A tyrosine on a β-strand is the landmark of this site on bacterial thiazole synthase, a surface that also takes in glycine-containing loops and parts of two helices. The binder is a nanobody. Every structure and every verdict on binding here comes from computation, and none from measurement.

Target sequence: MWEVGDRQLTSRFFLGTANYPSLDILQQAIQEAHAEVITVSLKRQHPSGKGGQKFWDILRAVGCHLLPNTAGCRTADDAMTMAEYARELFQTSWIKLEVIGDEDTLQPDPFELVKAAEVLIAKGFYVFPYCTEDLVLCQRLVECGCQVLMPWASPIGSGRGLLNLYHLQTLRSRFSNTTIIIDAGIGRPSHAALAMELGFDAVLLNTAVAQAQYPVKMAQAFRNAIVAGRIGYEAGIIHEKTMAYPSTPLLDTPFWQATIQQHKV

Starting nanobody: QVQLVESGGGMVQPGGSLRLSCAASGFTFSEDRMSWVRRAPGKGPEWVSYINKDSSLILYADSVKGRFTISRDNAKNTLYLQMNSLKPEDTALYYCARLDVSRHRYSYWGQGTQVTVSS

Structure prediction before any mutation:
């Protein structure tokens, strides 16, 4: 059990809903993931309305907490406007705040992001800011009231995993009381397991499941990796060593020396 | 215990001015984000103005922009709202509100102070 906002969760697997081969496969993947939080986008609606009602039926059937996003916004003003509409449409104050700074990499604009985040917090939103691993940016987001950080692992859709491991671990250490959800660039179950082993609170991913050859089986694989990685973190990972270390006492050690050598202060 | 005590309300004619105060206790006022919220008769709460902990961000509802000024004195644990050019539409019970960031909502802890604008 863990908490984000005023909600209790058992899952650390946040799932995006974009670009699945079919809505039936999307529903099955959400169920197999045991996901409790899913992201939704306002821009997925087709003008003719095809698929829109079925998507809403799936949202009701799965019973997940919804995390609407401001995908595609390039300015704080656009993101704030979209967030207001999403709050009314989805009946939640949760918002994944995205502001595009570069169209080629989809890297977030740190200046517009901070601007939008503080205003939305003032207006009662629970903001999930999609950000980079930049320490100064994350400090400003926390200072403006964000209780969550969503740093990218690597560029959206790249599948490269946790590229800037030093910077991500620095965030975990500096913001020990802040929820950190690793977003973007997770490409395989081992990446998610690593994120959990390092003490991050959750992962959000979309493409690695939606575009897998078998999305439902991939959702199962990620679920198991996330659980294993988190349990490993909680159990306490041993320190790495450069040389072999015997797991049994040396035969030549007198038994009385073995009994006294374990005290450290 | 968290306490917010609003004062400074009253009856005033259109075009007049009032200064509201909110005395805070029971929490670290200087670390918190504050707003003024008002409730007109028969209506739900309406957000009026916001100020962050060091006054570096100040926001106003469009309906009061240019007429109202929010400020705070962290040494005195007090939040202020200077209201100028008052209109009958500003008639309401005014609350100061502490933003509960973890719960993503404002808390109301006092009785509010009544502002009545009529000729």
């Amino acid at each position: 059990m863990w908490e984000v906002g005023d909600r209790q969760l058992t899952s650390r697997f946040f799932l995006g809903t974009a670009n699945y081969p079919s809505l039936d496969i999307l529903q099955q993947a959400i169920q197999e993931a045991h996901a409790e939080v899913i992201t939704v986008s306002l821009k997925r609606q087709h003008p003719s309305g095809k698929g829109g009602q079925k998507f809403w039926d799936i949202l009701r059937a799965v019973g997940c907490h919804l995390l609407p996003n401001t995908a595609g916004c390039r300015t704080a003003d656009d993101a704030m406007t979209m967030a207001e509409y999403a709050r009314e449409l989805f009946q939640t104050s949760w918002i994944k705040l995205e502001v595009i700074g570069d169209e080629d990499t989809l890297q977030p604009d740190p200046f517009e992001l901070v601007k939008a985040a503080e205003v939305l917090i003032a207006k009662g939103f629970y903001v999930f800011p999609y950000c980079t691993e930049d320490l100064v940016l994350c400090q400003r987001l926390v200072e403006c009231g964000c209780q969550v950080l969503m740093p990218w692992a690597s560029p959206i859709g790249s599948g490269r995993g946790l590229l800037n491991l030093y910077h991500l671990q620095t965030l975990r250490s500096r913001f020990s009381n802040t929820t950190i959800i690793i977003d973007a660039g997770i490409g395989r179950p081992s990446h998610a397991a690593l994120a959990m082993e390092l003490g991050f609170d959750a992962v959000l991913l979309n493409t690695a499941v939606a575009q897998a050859q078998y999305p439902v089986k991939m959702a199962q694989a990620f679920r198991n990796a996330i659980v294993a990685g988190r349990i490993g973190y909680e159990a306490g990972i041993i320190h790495e060593k450069t040389m072999a270390y015997p797991s049994t006492p040396l035969l030549d050690t007198p038994f009385w020396q073995a009994t006294i050598q374990q005290h450290k202060v | 215990q968290v306490q917010l005590v609003e004062s400074g309300g009253g009856m005033v004619q259109p075009g007049g001015s009032l200064r509201l105060s909110c005395a805070a206790s029971g929490f670290t006022f200087s670390e918190d984000r504050m707003s003024w919220v008002r409730r007109a008769p028969g209506k739900g709460p309406e957000w009026v103005s916001y100020i962050n902990k060091d006054s570096s961000l100040i926001l106003y509802a469009d309906s009061v922009k240019g007429r109202f000024t929010i400020s705070r004195d962290n040494a005195k644990n007090t939040l202020y709202l200077q209201m100028n050019s008052l209109k009958p539409e500003d008639t309401a019970l005014y609350y100061c509100a502490r933003l509960d960031v973890s719960r993503h909502r404002y808390s109301y802890w006092g009785q509010g102070t009544q502002v009545t604008v009529s000729s």

Numbering runs sequentially along each chain, not by an antibody scheme. All edits are in the binder, and each variant is compared with the reference, the best design so far.

## Variant 1: S102K

Weaker or stronger: the binder with S102K in CDR3? The starting design has no reliable placement on the target, so the serine's contacts are unknown.

Result: Stronger, as predicted, and S102K is kept. K102 only grazes target Y126 and Q147, contacts too faint to explain the gain.

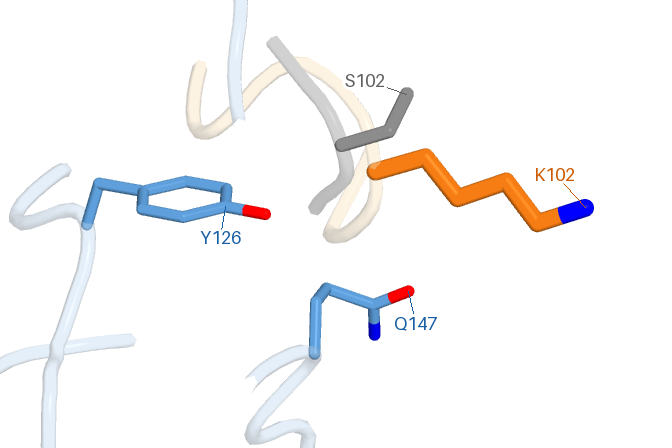
S102K beside target Y126 and Q147, with the old side chain gray, the new one orange and target residues blue. In every panel, a dashed line is a polar contact in that particular model; the text counts only contacts that most of the models share.

## Variant 2: N52D, L57H

Is this binder improved by N52D and L57H in CDR2? N52 hydrogen-bonds to target E118, and L57 rests against the target helix at E118 and V119.

Result: It appears not; predicted binding worsens greatly, and the reference stays. The variant has no dependable pose. Aspartate may repel target E118, though the two edits cannot be separated.

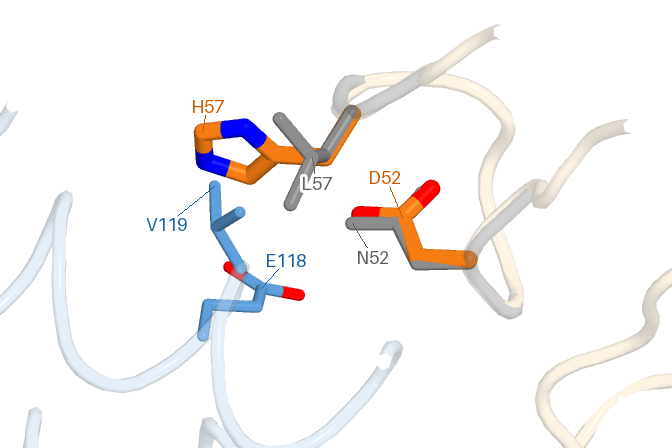
L57H and N52D overlaid on the reference pose, near target E118 and V119.

## Variant 3: L57S, H104Q

Do L57S and H104Q confer improved recognition of the target? L57 lies against target E118 and V119, and H104, in CDR3, against target Y126.

Result: Yes, predicted recognition improves, and both edits carry forward. S57 hydrogen-bonds to target E118. Q104 contacts target Y126 and Q147 and hydrogen-bonds to the backbone of V127 and G145. The binder shifts: its W47 meets target A122 and its L59 meets target E118, while its L99 leaves target I121. The new hydrogen bonds plausibly contribute.

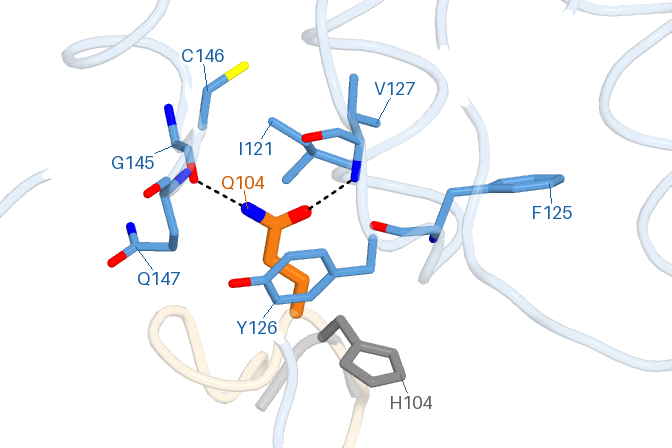
H104Q among target Y126, V127, G145 and Q147.

## Variant 4: R103Y, Q104K, R105Y

Weaker or stronger: the binder with R103Y, Q104K and R105Y in CDR3? R103 leans on target D6, R105 forms a salt bridge with it, and Q104 bonds to the target backbone.

Result: Much weaker in the prediction, with no credible placement, so the edits are dropped. Losing the salt bridge and the glutamine's hydrogen bonds together is a likely cause.

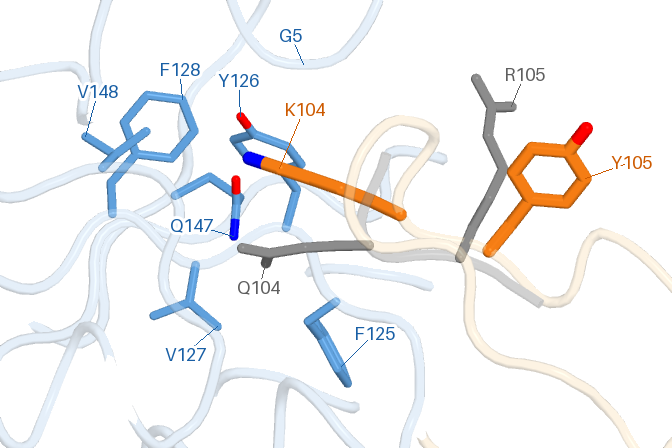
Q104K and R105Y overlaid on the reference pose, near target G5, Y126, V127 and Q147.

## Variant 5: S57I, Q104L

Is this binder improved by S57I and Q104L? S57 hydrogen-bonds to target E118, and Q104 to the target backbone at V127 and G145.

Result: It appears not; modelled binding falls sharply, and the reference stands. No reliable pose emerges, perhaps because neither hydrocarbon side chain can make those bonds.

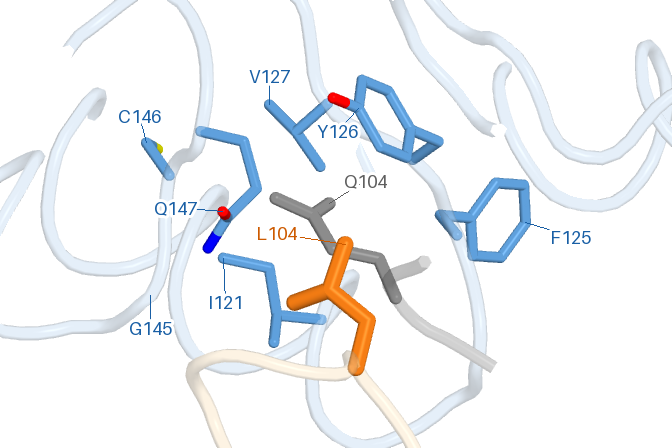
Q104L with target Y126, V127 and G145.

## Variant 6: S35T, V101T, Y106F

Do S35T, V101T and Y106F improve recognition? S35, in CDR1, brushes target A122. In CDR3, V101 brushes target G145 and Q147, while Y106 sits against target A122 and G124 and hydrogen-bonds to the A122 backbone.

Result: No, predicted recognition is far worse, and none is kept. The binder's placement becomes uncertain. Removing the tyrosine hydroxyl may be responsible, but either threonine could contribute.

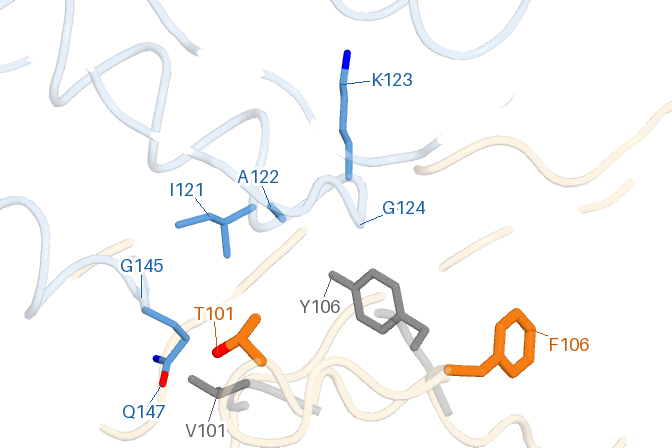
Y106F and V101T overlaid on the reference pose, near target A122, G124, G145 and Q147.

## Variant 7: Y50R, S57T, L59F

Weaker or stronger: the binder with Y50R, S57T and L59F in CDR2? Y50 touches target A122, S57 bonds to target E118, and L59 lies along target E118 and V119.

Result: Far weaker, as computed, and the reference is unchanged. There is no trustworthy pose. The new charge and altered shapes may fit poorly against the helix.

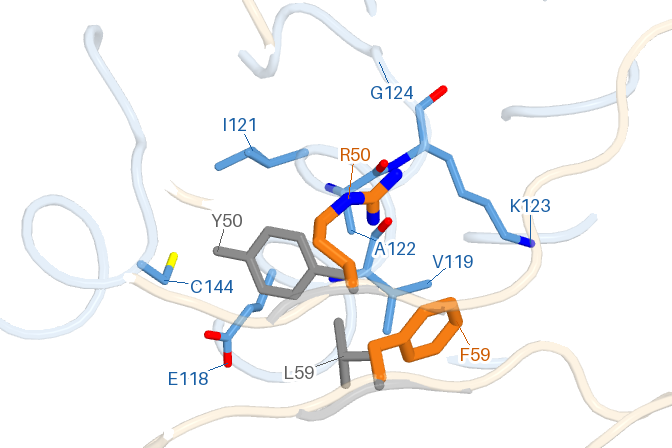
L59F and Y50R overlaid on the reference pose, near target E118, V119 and A122.

## Variant 8: Q104L

Is this binder improved by Q104L alone? Q104 nestles against target Y126 and Q147, bonding to the backbone of V127 and G145.

Result: It appears not; predicted binding drops steeply, and glutamine stays. This edit by itself leaves the binder without a dependable pose. Branched, nonpolar leucine probably suits neither the shape of this spot nor its backbone groups.

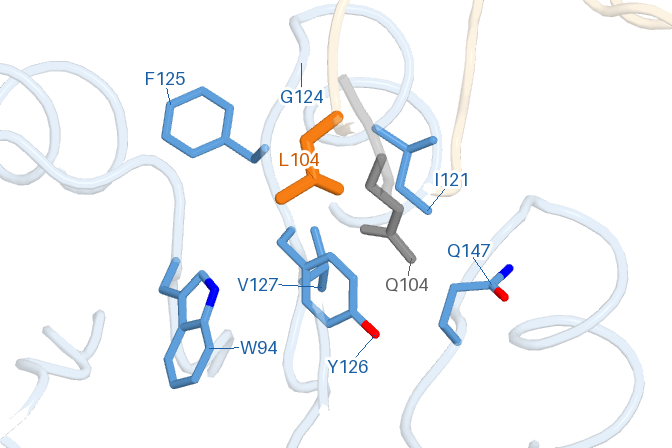
Q104L with target I121, Y126, V127 and Q147.

## Variant 9: E31D, R103Y

Do E31D and R103Y confer better recognition? E31, in CDR1, has no consistent target contact, and R103 rests on target D6.

Result: No; predicted recognition is essentially unaffected, so the reference remains. D31 also lacks a steady partner. Y103 covers target G5 and D6, and binder Q104 gains contact with target I121. Position 103 apparently does not need a positive charge.

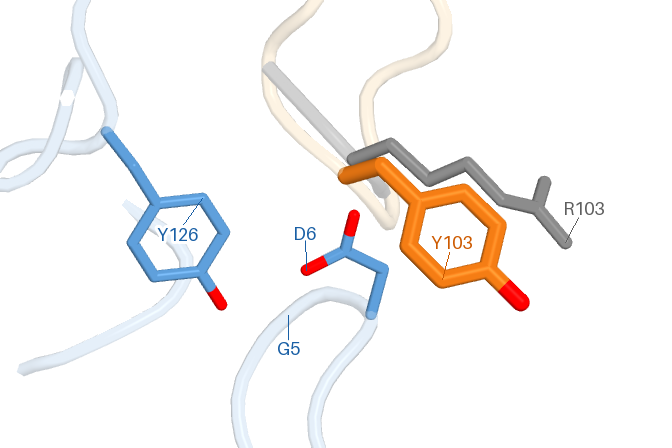
R103Y beside target G5, D6 and Y126.

## Variant 10: V101L, R103Y

Weaker or stronger: the binder with V101L and R103Y? V101 just reaches target G145 and Q147, and R103 contacts target D6.

Result: Stronger in the model, and this becomes the reference. L101 settles against target G145, Y103 against target G5 and D6, and binder R33 gains a hydrogen bond to the backbone of target C144. Since R103Y changes little alongside E31D, leucine's longer reach may be what helps, although V101L is not tested alone.

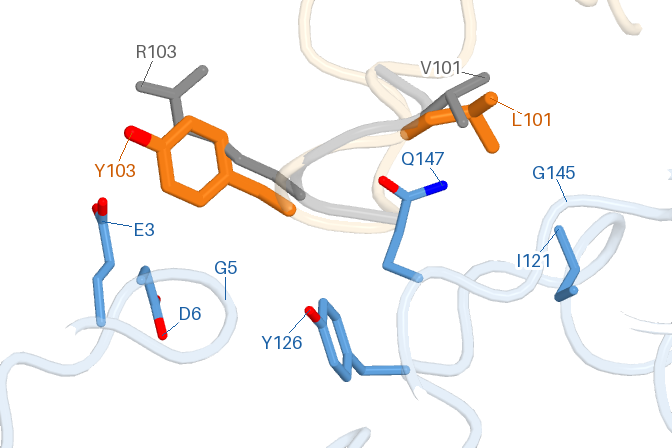
R103Y and V101L with target G5, D6, G145 and Q147.

## Variant 11: S35W, L59N, Q104M

Is this binder improved by S35W, L59N and Q104M? S35 skims target A122, and L59 contacts target E118 and V119. Q104 touches target Y126 and Q147 and, in this reference, bonds to the G145 backbone.

Result: It appears not; expected binding is much poorer, and all are discarded. No convincing pose remains. Tryptophan may crowd the interface while the other edits sacrifice helix packing and a hydrogen bond.

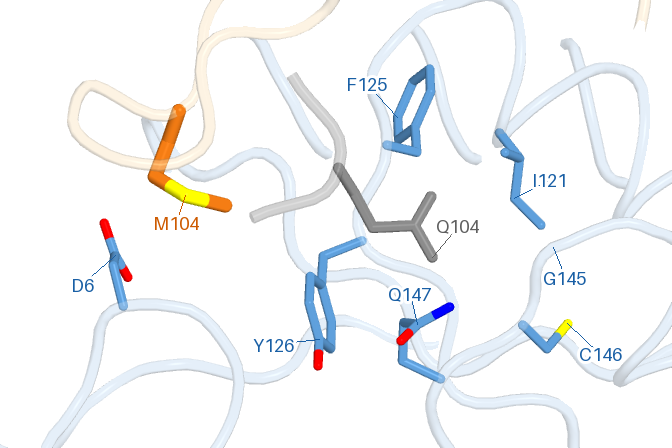
Q104M overlaid on the reference pose, near target Y126, G145 and Q147.

## Variant 12: Q104M

Does Q104M alone improve recognition? It replaces the amide that lies by target Y126 and Q147 and bonds to G145.

Result: No, predicted recognition worsens, though less drastically, and Q104 stays. M104 fits against target I121, F125, Y126 and Q147 without the hydrogen bond. Binder L99 regains target I121, but binder R33 loses its bond to target C144, and binder L59 loses target E118. Nonpolar contact seems an incomplete substitute for the amide.

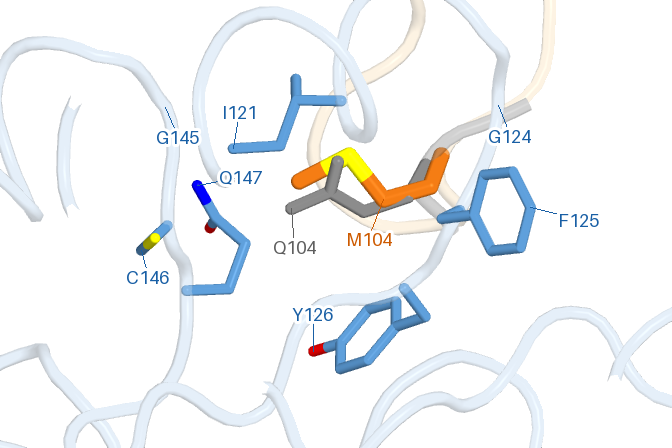
Q104M among target I121, F125, Y126 and Q147.

## Variant 13: K102E, Y103E, Q104L

Weaker or stronger: the binder with K102E, Y103E and Q104L? K102 now forms a salt bridge with target E3, Y103 lies over target G5 and D6, and Q104 bonds to target G145.

Result: Far weaker by prediction, with no settled placement, and the reference holds. The glutamates probably repel target E3 and D6, but Q104L, already very damaging alone, could account for the loss.

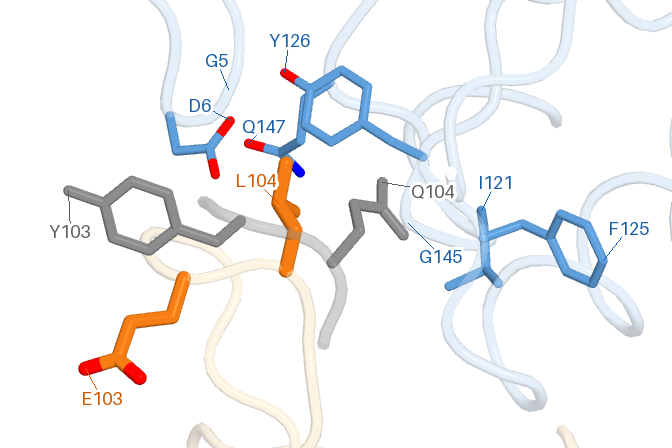
Q104L and Y103E overlaid on the reference pose, near target G5, D6, Y126 and G145.

## Variant 14: Q104H

Is this binder improved by Q104H, which restores the starting residue? Q104 contacts target Y126 and Q147 and bonds to the G145 backbone.

Result: It appears not; predicted binding worsens, and glutamine is retained. H104 touches target I121, F125, Y126 and Q147 and hydrogen-bonds to the backbone of F125 and G145. These contacts do not explain the decline, though a rigid ring may fit less comfortably than a flexible amide side chain.

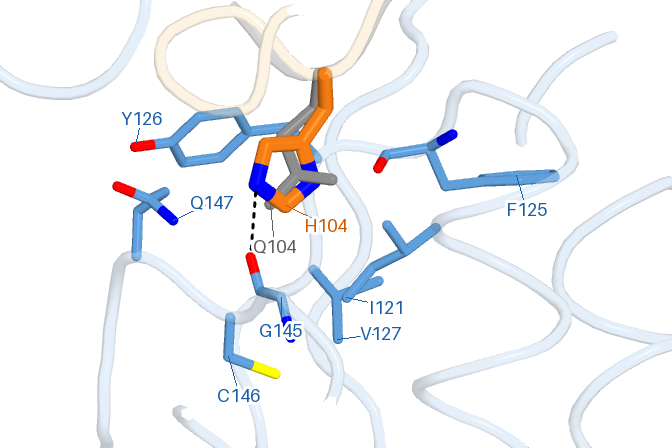
Q104H among target F125, Y126, G145 and Q147.

## Variant 15: D32Y, D54S, S107D

Do D32Y in CDR1, D54S in CDR2 and S107D in CDR3 confer improved recognition? None of the old residues touches the target consistently.

Result: Yes, computed recognition improves, and all three are kept. The new residues make no steady target contact either, so direct contacts cannot explain the gain, and no single edit earns the credit.

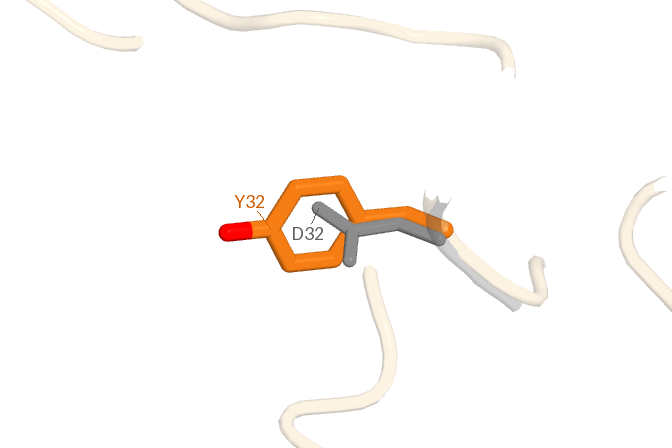
D32Y, with no target residue near enough to be drawn.

## What the target wants

Variant 15 is the best design overall, with far better predicted binding than the start. It carries D32Y, D54S, L57S, V101L, S102K, R103Y, H104Q and S107D.

Final nanobody: QVQLVESGGGMVQPGGSLRLSCAASGFTFSEYRMSWVRRAPGKGPEWVSYINKSSSSILYADSVKGRFTISRDNAKNTLYLQMNSLKPEDTALYYCARLDLKYQRYDYWGQGTQVTVSS

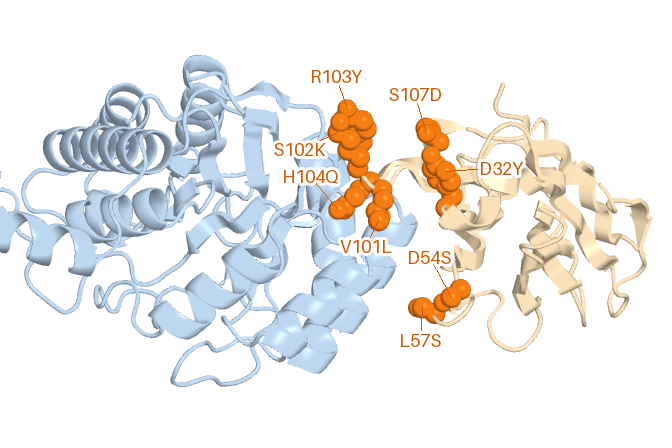
The whole final complex, with the target pale blue, the binder pale orange and side chains that differ from the start as orange spheres.

The predictions most clearly favor glutamine at binder position 104, lying against target I121, Y126 and Q147 and bonding to the backbone of V127 and G145. Around it, they favor a nonpolar L101 on target G145, R105 paired with target D6, and R33 bonding to the target backbone at E143 and C144. Binder position 103 accepts tyrosine or arginine. Lysine at 102 helps initially, though it is not among the final design's main contacts.

Along the target helix, the favored design puts a small, polar S57 at target E118 and a hydrophobic L59 on target E118 and V119. The binder's aromatic W47, Y50 and Y106 gather around target A122, with Y106 bonding to its backbone.

The predictions argue against histidine, methionine and especially leucine at binder position 104. More tentatively, because those edits come in groups, they disfavor acidic residues facing target E3, D6 or E118, extra bulk at binder positions 35 and 57, and replacing binder Y50, L59, R105 or Y106.